# Designing an antibody Fv against a HicB family antitoxin

The target is a bacterial type II toxin-antitoxin system HicB family antitoxin.

Target sequence: MRYAYPCELTPEEDGGFSASFPDVPEALTCGDDRAEALAMAEDALAVALGAYVRGREDVPRPGPLQPGQVMVAVPSAVAVELAL

Starting Fv, with each chain numbered sequentially: VH: QVQLQESGPELVKPGASVKISCKASGYEVTDLRMSWVKQSNGKSLEWIGIILPKKGLSNYNQKFKGKATLTVDQASSTAYMQLNSLTSEDSAVYYCVRIKKKHQTILYWGQGTTLTVSS VL: DIVLTQSPSSIYASLGERVTLTCKASQDRYKFINWFQQKPGKSPKTLIYRSKNKGDGVPSRFSGGGSGQDYSLTISSLEFEDIGIYYCLQGFMLPNTFGGGTRLEIK

Modelled complex:
Amino acid sequence: MRYAYPCELTPEEDGGFSASFPDVPEALTCGDDRAEALAMAEDALAVALGAYVRGREDVPRPGPLQPGQVMVAVPSAVAVELAL
Amino acid sequence: QVQLQESGPELVKPGASVKISCKASGYEVTDLRMSWVKQSNGKSLEWIGIILPKKGLSNYNQKFKGKATLTVDQASSTAYMQLNSLTSEDSAVYYCVRIKKKHQTILYWGQGTTLTVSS
Amino acid sequence: DIVLTQSPSSIYASLGERVTLTCKASQDRYKFINWFQQKPGKSPKTLIYRSKNKGDGVPSRFSGGGSGQDYSLTISSLEFEDIGIYYCLQGFMLPNTFGGGTRLEIK
């Protein structure tokens, strides 16, 4: 997988996690637990990056992974679109 | 309980700018996340943008880029929206909207600020 | 952008009648749908969050449901105070988007 973006998972007081991407602010989402938040983050990231491609805009480049963040890979179908 | 108090109604001329405030109270406000919404013609709702000060993150609906600027003063628990280069199309009711952390997807609405732009 | 389509645009119903409002999303976003009520002259108030959970102080006659791309708000027995406009909103990602609203009137 050639494309991955740093993701910040933030635990929330009422349970669950929010997911945010420093480099892709549109992909702001959440889940009821860490696993769901990551699944939603992957989904939101794919949708957001696809919109940049369809709009013929420069796709944001991933920045460096910071402490406490995790890398989220771009789904294979979207990665093919980004490589073209 | 969460309470959002917006600044009062505004009557302004075309080309001017306005800054609408939204003061949050009724809970400990250590992370003043705020979204803003425009209501046109008493029905049509549009999301303007969001500011997440602790994440250093803001994002705007493309329609409002260059029109709206969102800021937060954490010390006073007040969010602001500045609207620039006003036209009659900017006449609307503007709401600040807050997500309570316990119910992340629950929205608390301000009372609305009526903006009238007339020549 | 995730498009929300609300139907019908207006409902005229009798007191005590069961009323169901629908919201269709362009993508499956079941857990991210919120419902709001705006009574005449008032700001919106949250009724339902995450498609099925009632907000604080919301009467028991209101319920949310649906799955996949099709979501609903049901009022089990209509009351006079329920007059207003009802909106759905998706909070899955940015930009957040609203449905066009359904106006509810008592006939």
């Amino acid at each position: 997988m050639r494309y991955a973006y740093p993701c910040e998972l933030t635990p929330e007081e009422d349970g669950g996690f929010s997911a945010s991407f420093p480099d892709v602010p549109e992909a702001l989402t959440c889940g009821d637990d860490r696993a769901e938040a990551l699944a939603m983050a992957e989904d939101a990231l794919a949708v957001a990056l696809g919109a940049y491609v369809r709009g013929r805009e420069d796709v944001p480049r991933p920045g460096p992974l910071q402490p406490g963040q995790v890398m989220v890979a771009v789904p294979s179908a979207v990665a093919v679109e980004l490589a073209l | 309980q969460v309470q959002l108090q917006e600044s009062g109604p505004e009557l302004v001329k075309p080309g001017a700018s306005v800054k609408i405030s939204c003061k949050a109270s009724g809970y400990e406000v250590t992370d003043l996340r705020m979204s803003w919404v425009k209501q046109s013609n008493g029905k049509s709702l549009e999301w303007i943008g969001i500011i997440l000060p602790k994440k250093g993150l803001s994002n705007y609906n493309q329609k409002f880029k260059g029109k709206a600027t969102l800021t937060v003063d954490q010390a006073s628990s007040t969010a602001y929206m500045q609207l620039n280069s006003l036209t009659s199309e900017d006449s609307a009711v503007y709401y600040c909207v807050r997500i309570k952390k316990k119910h992340q997807t629950i929205l608390y609405w301000g009372q609305g600020t009526t903006l009238t732009v007339s020549s | 952008d995730i498009v929300l389509t609300q139907s019908p645009s207006s409902i005229y119903a009798s007191l005590g009648e069961r009323v169901t409002l629908t919201c269709k999303a362009s993508q499956d976003r079941y857990k991210f749908i919120n419902w709001f009520q705006q009574k005449p002259g008032k700001s919106p108030k949250t009724l339902i969050y995450r498609s099925k959970n009632k907000g604080d102080g919301v009467p028991s006659r209101f319920s949310g449901g649906g799955s996949g791309q099709d979501y609903s708000l049901t009022i089990s027995s209509l009351e006079f105070e329920d007059i207003g406009i009802y909106y759905c909103l998706q909070g899955f990602m940015l930009p957040n988007t609203f449905g066009g609203g359904t106006r509810l009137e008592i006939k």

All structures and binding effects described here are computed predictions, not laboratory measurements.

## Step 1: light 93

The first swap puts valine in place of light Met93, which packs against target Glu26, Ala44, Val47 and Ala48. The calculation strongly disfavors it. Valine keeps Ala44 and Val47 but loses Glu26 and Ala48, probably because it is too short to span the patch. The starting design remains the template.

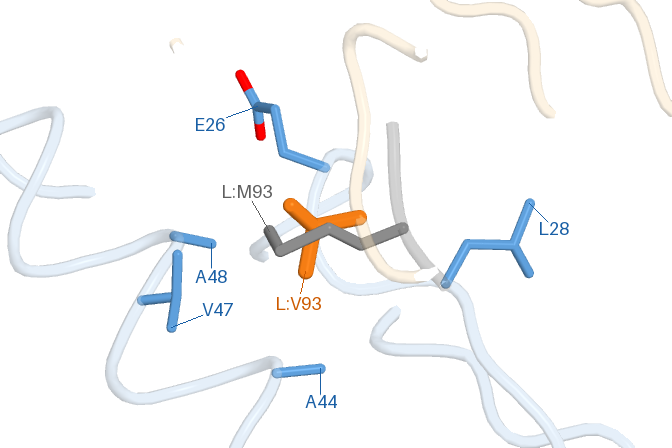
Valine in place of light Met93 near target Glu26, Ala44, Val47 and Ala48, with the old side chain gray, the new one orange and target residues blue. Only one of the repeated predictions is pictured each time, with dashes for its possible hydrogen bonds; some don't hold up in repeat predictions, and the text doesn't count them.

## Step 2: light 32 and 94

Proline goes in place of light Phe32, which rests on target Cys30 and Met40, and tyrosine in place of light Leu94, which packs on target Glu26 and Leu28 and forms a backbone hydrogen bond with Glu26. The pair is heavily disfavored. Proline makes no steady contact, tyrosine keeps only Leu28, and the pose shifts. Either the lost aromatic packing or the lost backbone bond could be responsible.

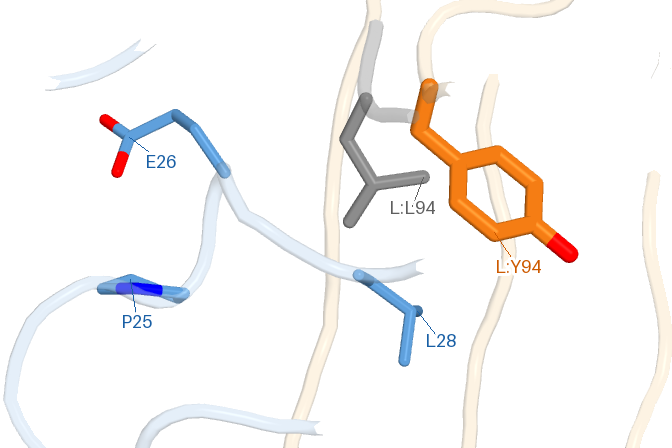
Tyrosine in place of light Leu94, beside target Pro25, Glu26 and Leu28.

## Step 3: heavy 102 and 104

This step tries serine in place of heavy Lys102, which lies against target Asp14, and asparagine in place of heavy Gln104, which only grazes target Thr29. The calculation favors the combination, making it the new template.

Serine hydrogen-bonds to Asp14 and packs on target Glu12 and Gly16. Asparagine bonds to the backbone of target Leu28 and packs on Cys30, while heavy Leu57 picks up target Pro22. Shorter polar side chains seem to fit closer to this surface, though the credit cannot be divided between them.

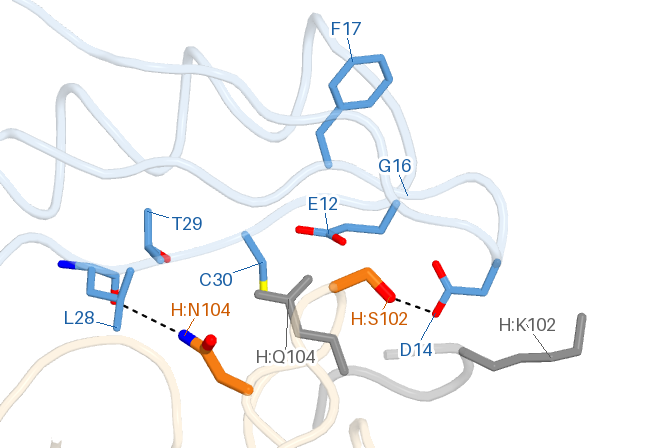
Serine in place of heavy Lys102 and asparagine in place of heavy Gln104 near target Glu12, Asp14, Gly16, Leu28 and Cys30, with the old binder laid onto the new pose.

## Step 4: heavy 58 and light 93

Alanine is tried in place of heavy Ser58, which brushes target Pro25, with leucine in place of light Met93 on the Glu26, Ala44, Val47 and Ala48 patch. Together they are strongly disfavored, and the template stays. Alanine has no steady contact, and leucine holds only Val47 and Ala48. A branched chain may be unable to match methionine's reach, although the heavy swap could also contribute.

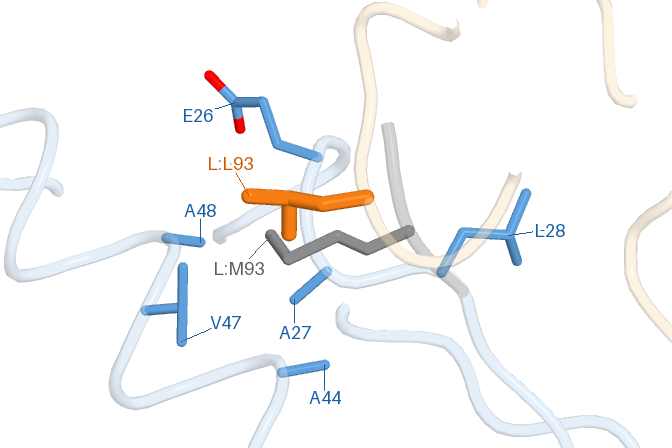
Leucine in place of light Met93, with target Glu26, Ala44, Val47 and Ala48.

## Step 5: heavy 102 and light 32

Here histidine stands in place of heavy Ser102, the partner of target Glu12, Asp14 and Gly16, and tryptophan in place of light Phe32, over target Cys30 and Met40. This version is disfavored by the calculation and dropped.

Tryptophan keeps the same partners. Histidine extends to target Cys30 and Asp32 but trades the Asp14 hydrogen bond for one to Asp32, and heavy Lys100 loses its salt bridge to Asp14. The added bulk may unsettle the heavy CDR3 loop, but neither swap is tested alone.

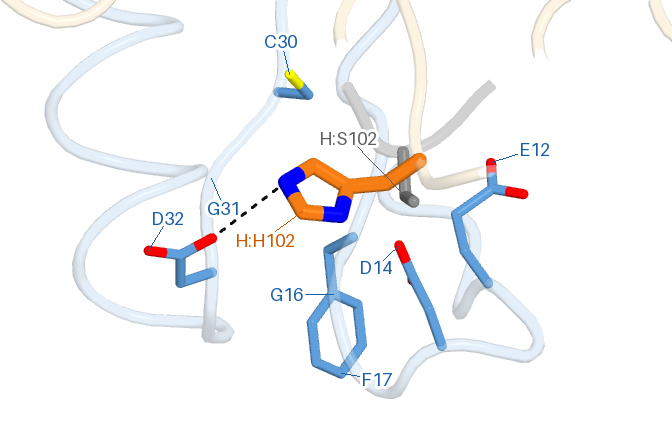
Histidine in place of heavy Ser102, among target Glu12, Asp14, Gly16, Cys30 and Asp32.

## Step 6: light 93

Valine in place of light Met93 returns on the current template, where methionine still touches target Glu26, Ala44, Val47 and Ala48. The calculation disfavors it, so methionine stays. Valine again misses Glu26 and Ala48, which supports the idea that length matters here.

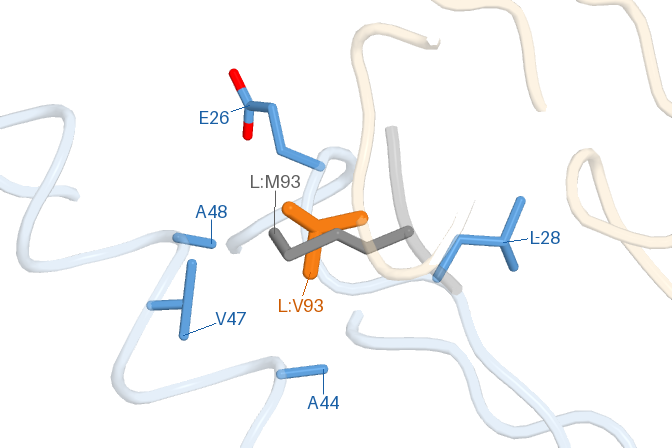
Valine in place of light Met93, facing target Glu26, Ala44, Val47 and Ala48.

## Step 7: heavy 57 and light 29

The swaps are tyrosine in place of heavy Leu57, which packs on target Pro22, and histidine in place of light Arg29, which forms a salt bridge with target Asp43 in the starting model. The result is disfavored and set aside. Tyrosine lies on target Pro25 instead, and histidine finds no steady partner. Being shorter and mostly neutral, histidine is plausibly a poor substitute beside an aspartate, though the shifted proline contact may matter too.

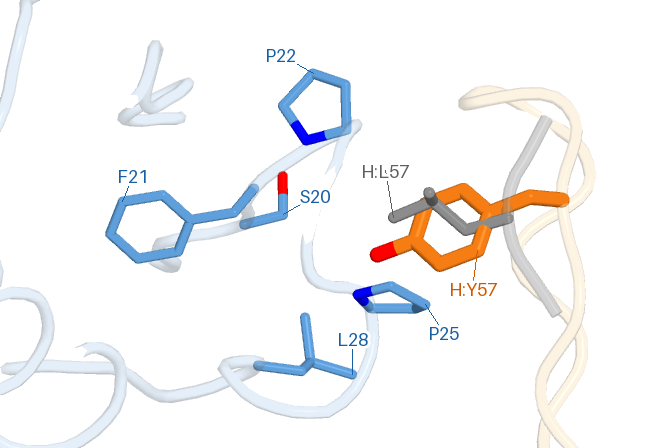
Tyrosine in place of heavy Leu57, near target Pro22 and Pro25.

## Step 8: light 31 and 92

Histidine goes in place of light Lys31, salt-bridged to target Asp32 and Glu36. Tyrosine goes in place of light Phe92, which packs on target Met40, Asp43 and Ala44 and makes a backbone hydrogen bond with Thr29. The calculation strongly disfavors the pair, leaving the template unchanged.

Histidine loses both acidic partners. Tyrosine hydrogen-bonds to Asp43 but gives up the packing and the Thr29 bond. One new polar contact apparently cannot repay the combined losses.

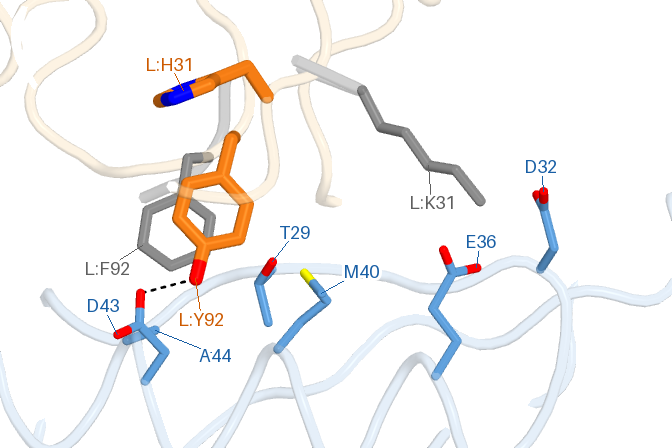
Tyrosine in place of light Phe92 and histidine in place of light Lys31, with target Thr29, Asp32, Glu36, Met40, Asp43 and Ala44.

## Step 9: heavy 50 and 104

Leucine is placed in place of heavy Ile50, which skims target Leu28, and isoleucine in place of heavy Asn104, which bonds to the Leu28 backbone and packs on Cys30. The design is heavily disfavored and discarded. Leucine remains marginal. Isoleucine keeps Cys30, but its hydrocarbon side chain cannot make the hydrogen bond, which is the likelier cause.

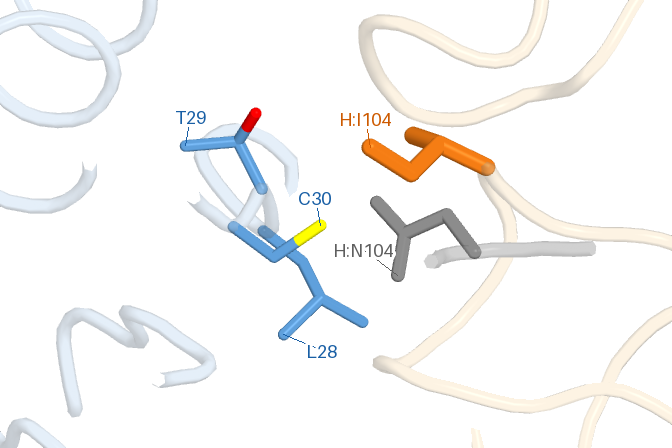
Isoleucine in place of heavy Asn104, next to target Leu28, Thr29 and Cys30.

## Step 10: heavy 100

This swap is isoleucine in place of heavy Lys100, which packs against target Asp14 and forms a salt bridge with it. The calculation is essentially indifferent, and the template keeps lysine. Isoleucine only grazes target Glu12, while heavy Arg33 gains a salt bridge to that residue. The Asp14 bridge seems dispensable, or perhaps the new one offsets its loss.

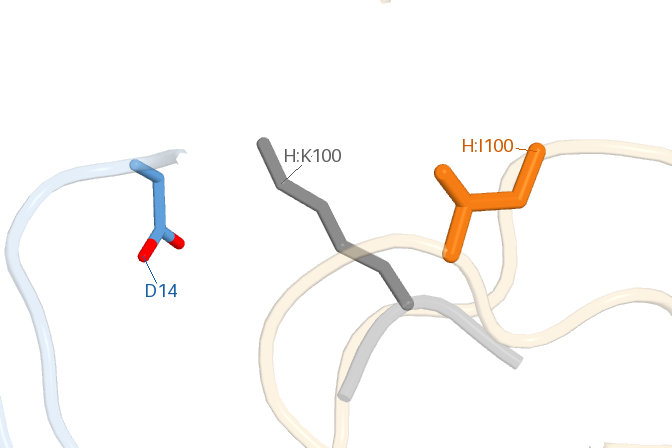
Isoleucine in place of heavy Lys100, shown with target Asp14.

## Step 11: heavy 50 and 55

Valine in place of heavy Ile50, at the edge of target Leu28, accompanies aspartate in place of heavy Lys55. That lysine salt-bridges target Glu8, hydrogen-bonds to Thr10 and packs on Ser20. Strongly disfavored by the calculation, the pair is not kept. Valine has no steady contact, and aspartate loses the lysine's interactions while bringing negative charge close to Glu8. Turning attraction into repulsion probably does most of the damage.

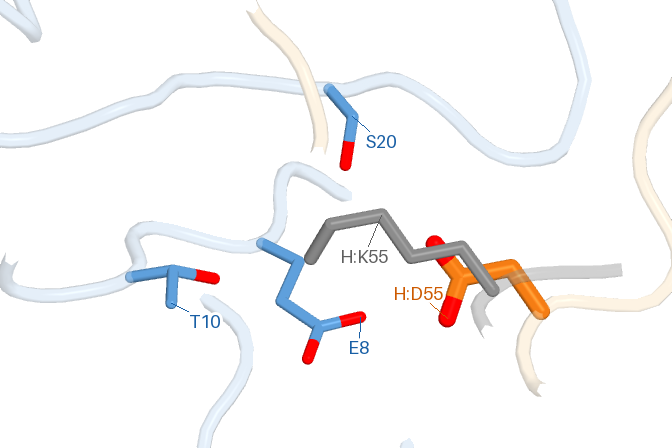
Aspartate in place of heavy Lys55, near target Glu8, Thr10 and Ser20.

## Step 12: light 92 and 93

Isoleucine goes in place of both light Phe92 and light Met93, which between them cover target Glu26 and the helix from Met40 to Ala48. The calculation strongly disfavors this, and the template stands.

Light Ile92 keeps the backbone bond to target Thr29 and packs on Cys30 and Met40, but loses Asp43 and Ala44. Light Ile93, like valine, reaches only Ala44 and Val47. Hydrophobicity alone appears insufficient without the right shape.

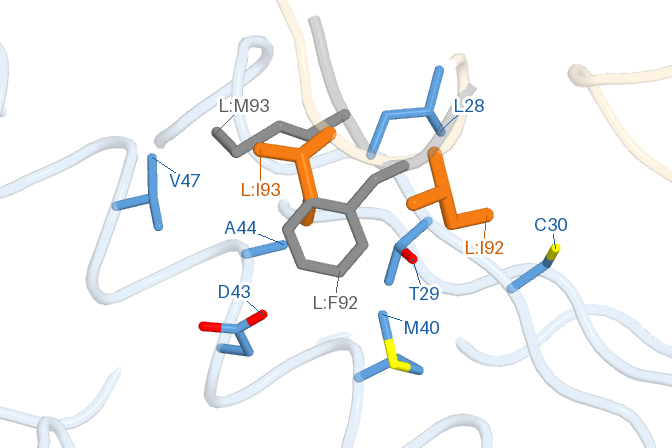
Isoleucine in place of light Phe92 and Met93, with target Thr29, Cys30, Met40, Asp43, Ala44 and Val47.

## Step 13: heavy 101

Alanine is tried in place of heavy Lys101, which packs on target Glu12 without forming a salt bridge. The swap is favored by the calculation and joins the template. Alanine packs on the same residue, so the contacts do not explain the gain. Possibly it avoids the cost of confining a long, flexible side chain whose charge goes unpaired.

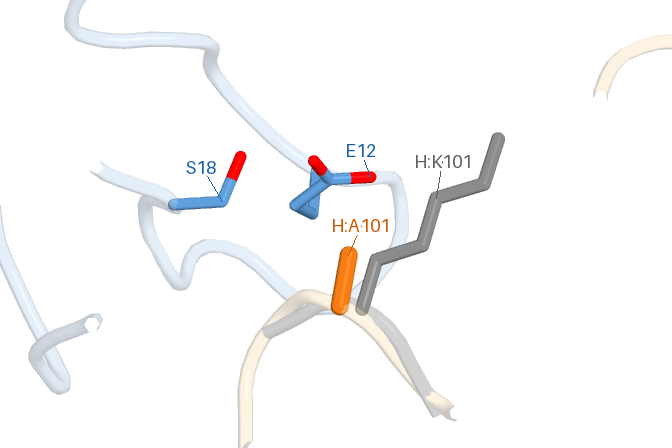
Alanine in place of heavy Lys101, beside target Glu12 and Ser18.

## Step 14: heavy 29

This step puts serine in place of heavy Val29, a CDR1 residue with no steady target contact. The calculation shows no real preference, so valine stays. Serine makes no steady contact either, which likely explains the neutral result.

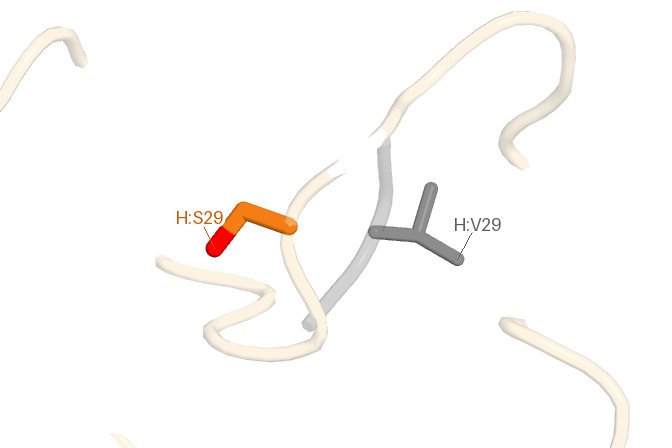
Serine in place of heavy Val29, with no target residue close enough to draw.

## Step 15: heavy 104

Tyrosine goes in place of heavy Asn104, the residue bonded to the backbone of target Leu28 and packed on Cys30. It is strongly disfavored, and asparagine is retained. Tyrosine loses the hydrogen bond and hardly meets Cys30. With no accompanying swap, this strengthens the inference from step 9 that the site needs a compact hydrogen-bonding group.

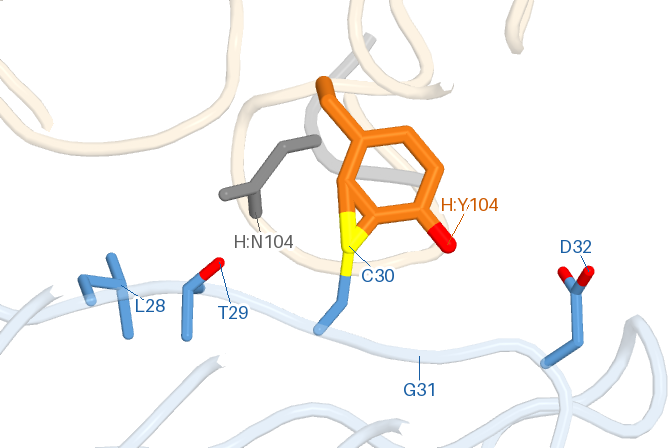
Tyrosine in place of heavy Asn104, alongside target Leu28, Cys30 and Asp32.

## The resulting design

The best design is the template from step 13, carrying heavy Ala101, Ser102 and Asn104: VH: QVQLQESGPELVKPGASVKISCKASGYEVTDLRMSWVKQSNGKSLEWIGIILPKKGLSNYNQKFKGKATLTVDQASSTAYMQLNSLTSEDSAVYYCVRIKASHNTILYWGQGTTLTVSS VL: DIVLTQSPSSIYASLGERVTLTCKASQDRYKFINWFQQKPGKSPKTLIYRSKNKGDGVPSRFSGGGSGQDYSLTISSLEFEDIGIYYCLQGFMLPNTFGGGTRLEIK

The calculation strongly favors it over the start, with moderate confidence in the modelled interface.

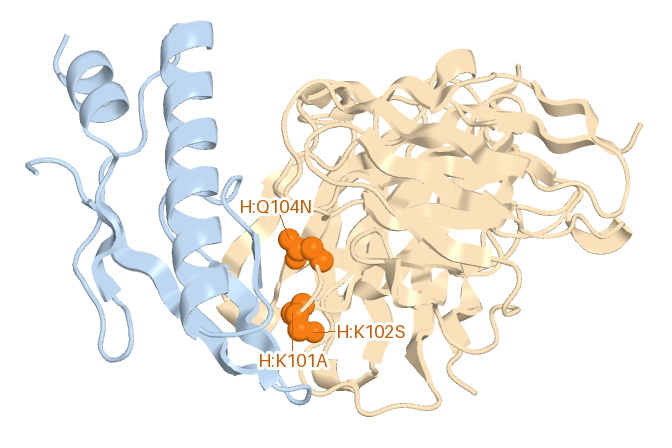
The whole final complex, with the target pale blue, the binder pale orange and side chains that differ from the start as orange spheres.

## What this target wants

The predictions favor small residues in heavy CDR3: alanine at 101 against target Glu12, serine at 102 bonding to Asp14, and asparagine at 104 reaching the Leu28 backbone.

On the light chain, they favor long, unbranched Met93 spanning target Glu26, Ala44, Val47 and Ala48. Light Phe32 and Phe92 around target Met40, and light Leu94 against Glu26 and Leu28, also look worth keeping, though they were changed only in pairs.

Positive charge appears useful where it meets an acidic partner, as heavy Lys55 does with target Glu8 and light Arg50 with Asp32 and Glu36. It is not needed everywhere, since heavy 100 tolerates isoleucine and heavy 101 prefers alanine.

The predictions argue against branched residues at light 93, bulky or nonpolar ones at heavy 104, and negative charge facing target Glu8.